Student: The target is a TfoX N-terminal domain-containing protein.

Target sequence: MASSDSRHAGDAESAIRSELRALLGDDSGVELRPMFGTLAALVDGHVFAVALDDVIGVKLDPGARAELETLPGSEVLTMGSRRMTAYRSLPAGMPSAERHVWLTRARDHVATLHS

Starting nanobody sequence: EVQLVESGGGVVQPGGSLRLSCAASGFTFSDSIMYWYRQAAGIERELIASIGISGSTFYVKSVKGRFTISRDNSENTMYLQMNSLRAEDTGLYYCAKGPVSLGSRSSRGGVYYHYWGQGTLVTVSS

Predicted complex (target, then binder):
């Protein structure tokens, strides 16, 4: 039972959700909401990031998307067969502090879109 | 060969100012996200500021409003203007370039590395 059966599987899924929660937990302007098999981060009622499968995906303006695209391991986010072309995944191995940079850019982008 | 050389560190009184520089060579500077990290004795390096390819900036809370990161792509140089310095700002300041575009099947933690300079020491004497 130290096998980490259900705990390990739950830990794996909650690891990426826990990461998103930890990165955004002190931001009082952000709501975290389970949606469609993801954990979504919202600002002013609009999604700017998701924890999906084993990645964090961020919604960015085209210039910021092009910048993130230069990082090896970043991909257009997919949900099932649907390509979420406004979203890109953060590379595996990216330090938490740098993930926070991209989350902040995404939040500010989406907040600006609806201001 | 990627080289990053920090300069501008020194001893300063609390409330004082310093301007750090990071001279870069061996890569296309304007295509790289650049970072300032710092390391106090006995602690891991911590990110303090970054500047994107388009000039977008980020600061951690402890330095926001006091530090300003900037870049001059024509001189391949990044800067950190540090104002209102405090004793807790004492440490070794590193510039960093990331990420390395080497293959995703890397030998170390996936696809993400930084190149680092040697660091420049900032001492804020109380």
């Amino acid at each position: 039972m130290a096998s980490s059966d259900s705990r390990h599987a739950g830990d794996a899924e909650s690891a990426i959700r826990s990461e998103l929660r930890a990165l955004l937990g002190d931001d009082s302007g952000v709501e975290l909401r389970p949606m469609f098999g993801t954990l979504a981060a919202l600002v002013d009622g609009h999604v700017f990031a998701v924890a999906l499968d084993d990645v964090i995906g961020v919604k960015l303006d085209p210039g910021a998307r092009a910048e993130l695209e230069t990082l090896p391991g970043s991909e257009v986010l997919t949900m099932g067969s649907r390509r979420m072309t406004a979203y890109r995944s953060l590379p595996a191995g990216m330090p938490s502090a740098e993930r926070h940079v991209w989350l902040t850019r995404a939040r500010d982008h989406v907040a600006t879109l609806h201001s | 060969e990627v080289q990053l050389v920090e300069s501008g560190g020194g001893v300063v009184q609390p409330g004082g100012s310093l301007r750090l520089s990071c001279a870069a060579s061996g890569f296309t500077f304007s295509d790289s996200i650049m970072y300032w990290y710092r390391q106090a004795a006995g602690i891991e390096r911590e990110l303090i500021a970054s500047i994107g390819i388009s000039g977008s900036t980020f600061y951690v809370k402890s330095v926001k409003g006091r530090f300003t990161i900037s870049r001059d792509n024509s001189e391949n140089t990044m800067y950190l203007q540090m104002n209102s310095l405090r004793a807790e700002d004492t440490g070794l300041y590193y510039c960093a370039k990331g990420p390395v575009s080497l293959g995703s099947r890397s030998s170390r933690g996936g696809v993400y590395y930084h190149y680092w300079g040697q660091g420049t020491l900032v001492t804020v004497s109380s």

The structures and outcomes discussed here are a model's predictions, plausible but not verified by measurement.

If the binder carried p.His114Asn, would its binding get stronger?

Tutor: No, it is predicted to weaken greatly against the starting design, our reference. In the binder's CDR3, His114 rests against target Pro95 and hydrogen-bonds to target Glu98. With asparagine, no reliable pose emerges, perhaps because the shorter side chain cannot do both jobs.

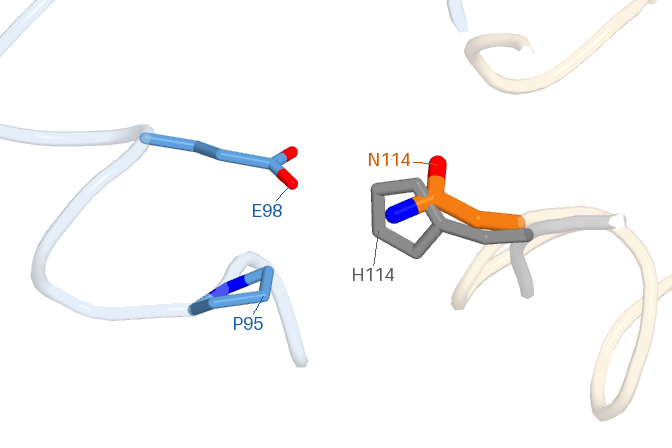
p.His114Asn overlaid on the reference pose, with the old side chain gray, the new one orange and target Pro95 and Glu98 blue. Here and below, any dashes link polar atoms that lie close in one sampled model; the text goes by what most predictions agree on, which may be fewer bonds.

Student: Is binding lost with p.Ser50Lys?

Tutor: Yes, predicted binding declines sharply. Ser50 in CDR2 only grazes target Val101, and the lysine variant cannot be placed with confidence. A long, charged side chain may not fit there.

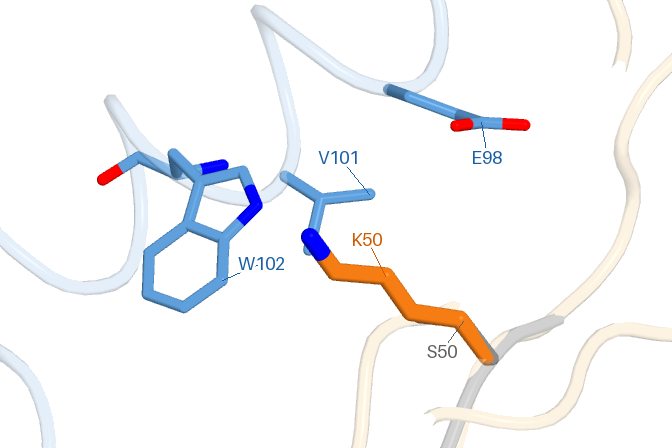
p.Ser50Lys overlaid on the reference pose, near target Glu98, Val101 and Trp102.

Student: Does p.Val111Leu disrupt association with the target?

Tutor: Yes, modelled association is badly disrupted. Val111 in CDR3 merely brushes target Ala92, yet leucine leaves the pose uncertain. So slight a contact does not explain the loss.

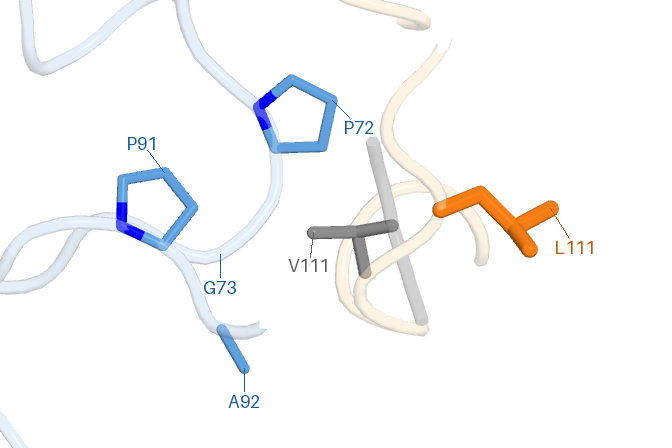
p.Val111Leu with target Pro72, Gly73, Pro91 and Ala92.

Student: Would p.Tyr112Phe + p.His114Tyr strengthen binding?

Tutor: No, it is expected to be far weaker, with no dependable pose. Both original CDR3 residues hydrogen-bond to target Glu98, and Tyr112 also lies against target Pro91, Gly93, Met94 and Pro95. Phenylalanine lacks the bonding hydroxyl, while tyrosine is bulkier than histidine. Either replacement could be responsible.

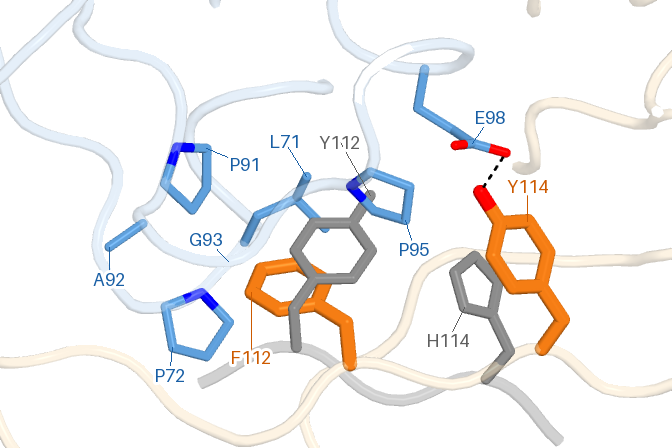
p.Tyr112Phe + p.His114Tyr with target residues including Pro91, Gly93, Pro95 and Glu98.

Student: Is binding lost with p.Ile53His?

Tutor: Yes, computed binding falls steeply. Ile53 in CDR2 packs against target Glu67 and makes a backbone hydrogen bond with it. Histidine yields no convincing complex. Its flat, polar ring may pack poorly and unsettle that bond.

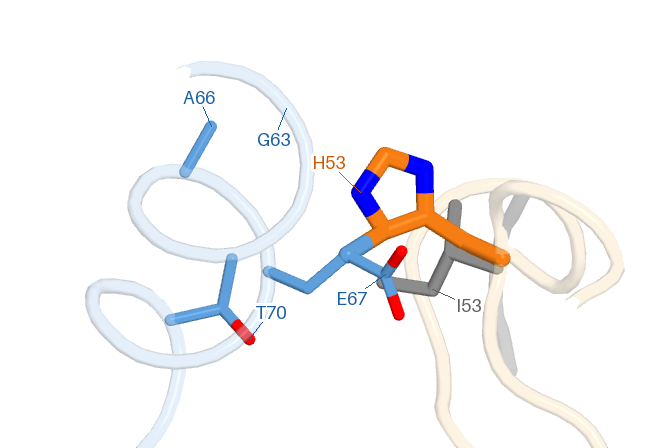
p.Ile53His with target Gly63, Ala66, Glu67 and Thr70.

Student: Does p.Ile33Thr + p.Tyr35Thr disrupt association?

Tutor: Yes, severely, according to the prediction. In CDR1, Ile33 touches target Leu71, while Tyr35 leans on target Glu98 and hydrogen-bonds to it. The variant has no trustworthy pose. Threonine probably offers less hydrophobic surface at 33 and too little reach at 35, though this round cannot separate the two.

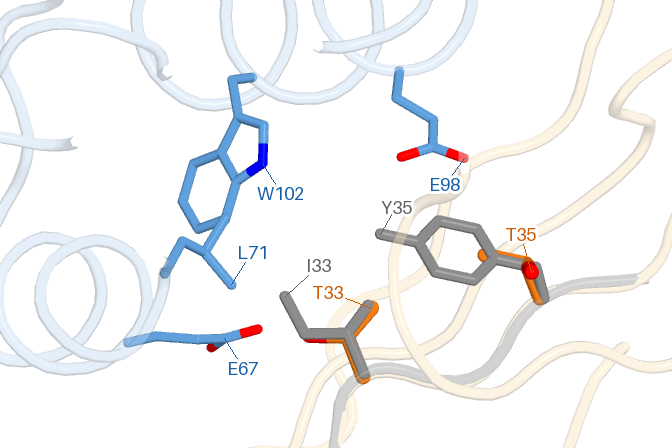
p.Ile33Thr + p.Tyr35Thr overlaid on the reference pose, near target Glu67, Leu71, Glu98 and Trp102.

Student: If the binder carried p.Phe58Tyr + p.Gly109Tyr, would binding get stronger?

Tutor: Yes, it is predicted to strengthen. Phe58 in CDR2 lies against His100, Val101 and Thr104 on a target helix. Tyrosine keeps the Val101 and Thr104 packing and hydrogen-bonds to His100. In CDR3, Gly109 hardly reaches target Ala92, whereas Tyr109 packs against target Asp54 and hydrogen-bonds to it. Either new bond could help, and both replacements enter the reference.

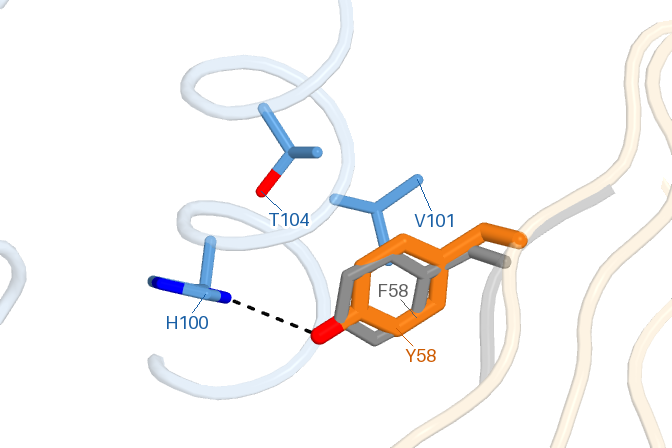
p.Phe58Tyr with target His100, Val101 and Thr104.

Student: Is binding lost with p.Val100Pro?

Tutor: No, a large gain is predicted, and this becomes the reference. Val100 in CDR3 has no lasting target contact, and proline only skims target Thr70 and Pro72. Its neighbours change, however: binder Ser101 now packs against Thr70, while binder Pro99 loses target Leu71. Proline restricts the backbone, so it may hold the loop in a more suitable shape.

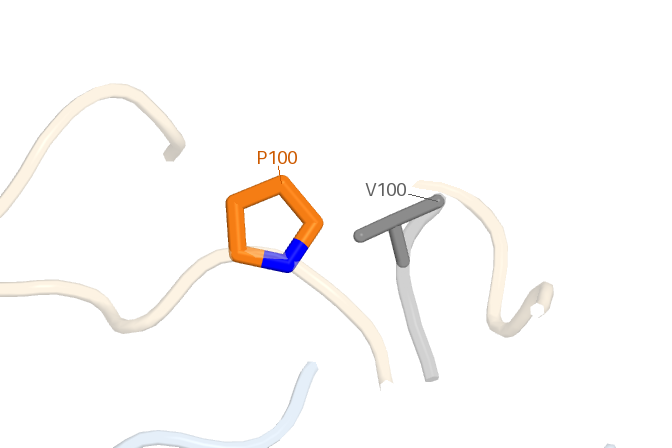
p.Val100Pro with the previous binder overlaid on the new pose and no target residue near enough to draw.

Student: Does p.Gly110Pro + p.His114Asn disrupt association?

Tutor: Yes, modelled association suffers greatly, and the pose is unresolved. Binder Gly110 has no steady partner, while His114 contacts target Pro95 and Glu98. Asparagine was already damaging alone, so the effect of this proline is unknown.

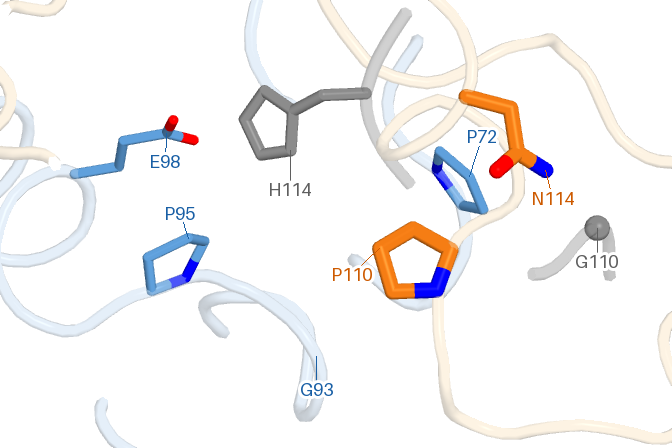
p.Gly110Pro + p.His114Asn overlaid on the reference pose, near target Pro72, Gly93, Pro95 and Glu98.

Student: Would p.Tyr35Asp make binding stronger?

Tutor: No, it is expected to weaken drastically. Binder Tyr35 gives target Glu98 both packing and a hydrogen bond, and with aspartate no credible pose appears. A short, negative side chain probably cannot supply those contacts and may repel the glutamate.

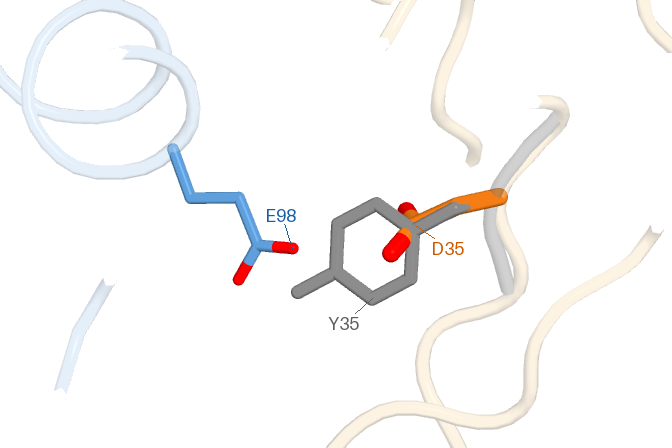
p.Tyr35Asp overlaid on the reference pose, near target Glu98.

Student: Is binding lost with p.Tyr35Ser + p.Ile53Lys?

Tutor: Yes, predicted binding drops heavily, leaving the binder's placement in doubt. Serine is probably too short to reach target Glu98 as Tyr35 does. Lysine might seem to suit target Glu67, which Ile53 touches, but any attraction fails to rescue the pair, and its own effect is not isolated.

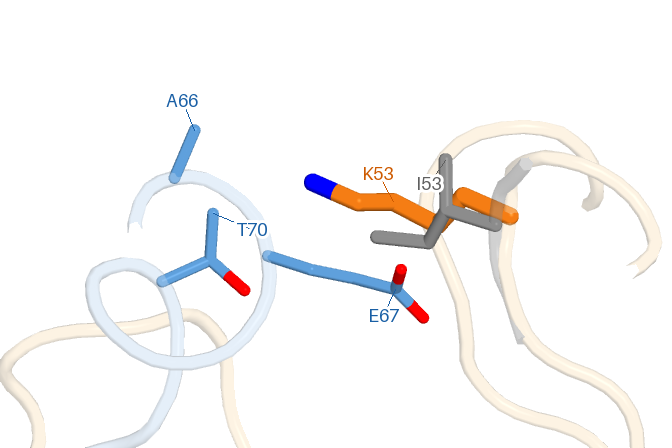
p.Ile53Lys overlaid on the reference pose, near target Ala66, Glu67 and Thr70.

Student: Does p.Ile53Tyr + p.Tyr58Gln disrupt association?

Tutor: Yes, computed association is much poorer. Binder Tyr53 still touches target Glu67, but the backbone hydrogen bond disappears. Binder Gln58 keeps target Val101 and picks up Arg105, while losing His100 and Thr104. Elsewhere, binder Arg108 meets target Glu75, and binder Ser101 leaves target Thr70. The new contacts apparently cannot make up for those lost, though neither replacement can be blamed alone.

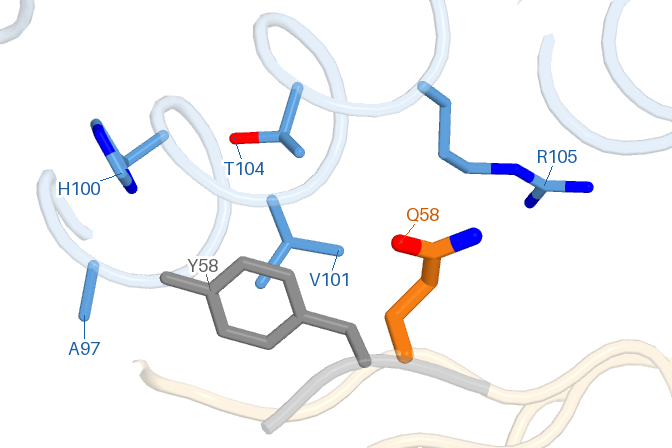
p.Tyr58Gln with target Ala97, His100, Val101, Thr104 and Arg105.

Student: With p.Ser56Asp + p.Tyr112Ile, would binding get stronger?

Tutor: No, it is predicted to be much weaker, with no clear pose. Ser56 in CDR2 lightly touches target Arg105, so aspartate could in principle form a salt bridge. But binder Tyr112 spans target Leu71, Pro91, Gly93, Met94 and Pro95 and bonds to Glu98. Losing its ring and hydroxyl is a plausible, unproven cause.

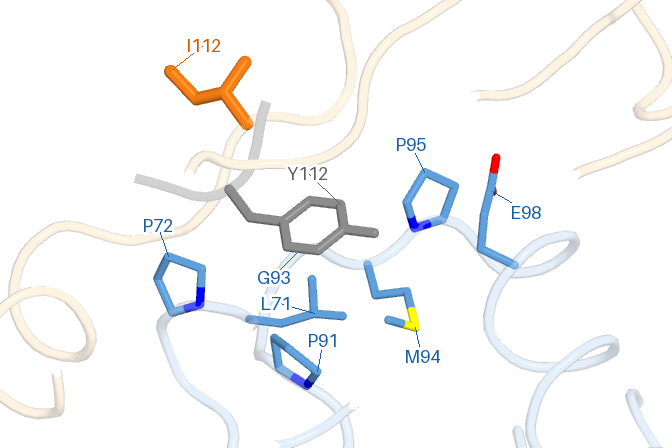
p.Tyr112Ile with target residues including Leu71, Pro91, Met94, Pro95 and Glu98.

Student: Is binding lost with p.Leu102Tyr?

Tutor: No, predicted binding stays about the same. Neither side chain at this CDR3 position keeps steady contact with the target, which may explain the tolerance. The reference retains leucine.

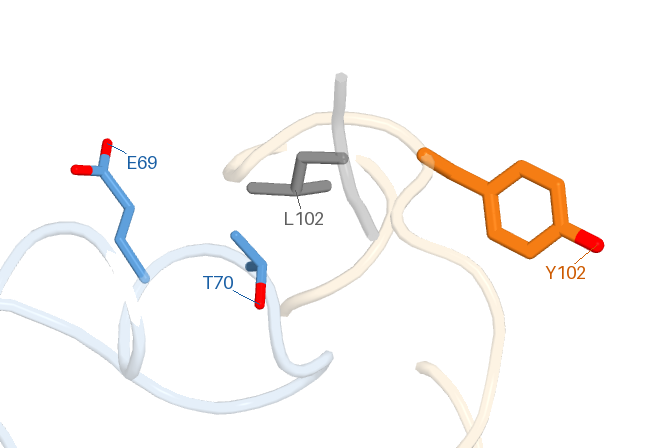
p.Leu102Tyr with target Glu69 and Thr70.

Student: Does p.Tyr58Phe disrupt association?

Tutor: Yes, modelled association is strongly disrupted. Phenylalanine still lies against target Val101 and Thr104, but loses both the hydrogen bond and the packing with target His100. Only the hydroxyl is removed, and binder Tyr109 remains, so this round suggests that the hydroxyl matters in its own right. Tyr58 stays.

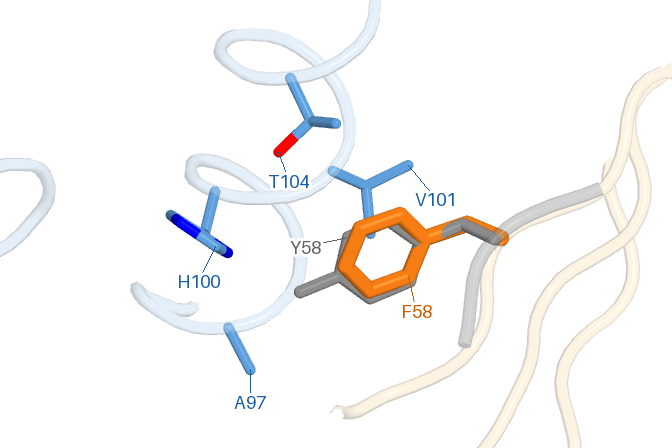
p.Tyr58Phe with target Ala97, His100, Val101 and Thr104.

Student: Which design ranks best overall?

Tutor: The one carrying p.Phe58Tyr + p.Val100Pro + p.Gly109Tyr. It is predicted to bind far better than the start, with moderate confidence in its interface.

Final sequence: EVQLVESGGGVVQPGGSLRLSCAASGFTFSDSIMYWYRQAAGIERELIASIGISGSTYYVKSVKGRFTISRDNSENTMYLQMNSLRAEDTGLYYCAKGPPSLGSRSSRYGVYYHYWGQGTLVTVSS

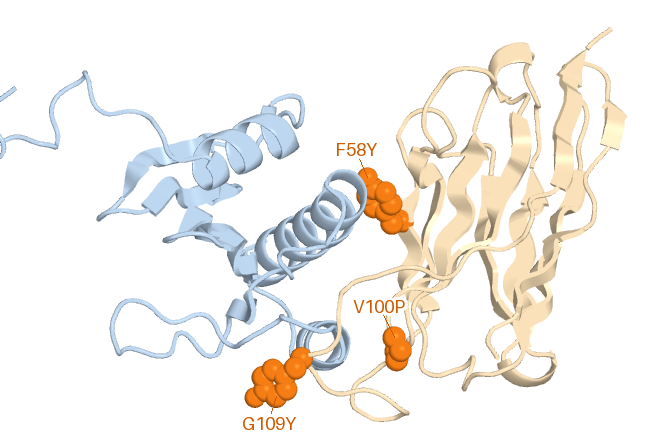
The whole final complex, with the target pale blue, the binder pale orange and side chains that differ from the start as orange spheres.

Student: What does this target want from a binder?

Tutor: The predictions favor hydrogen-bond donors around target Glu98: binder Tyr35, Tyr112 and His114, along with framework Tyr37, which is never varied. The rings of Tyr112 and His114 also cover the target loop around Pro95. At binder position 58, they favor tyrosine, whose ring packs against the helix while its hydroxyl can reach target His100. Isoleucine suits position 53, beside target Glu67, and proline suits position 100, probably by shaping CDR3. Binder Ile33 and Leu47 add hydrophobic packing, though their separate value, like that of Tyr109, is unknown.

The predictions argue against shortening the donors around Glu98 or placing an acid among them, and against lysine at binder position 50 or histidine at 53. Even conservative replacements, such as leucine at 111 or phenylalanine at 58, carry a large predicted cost.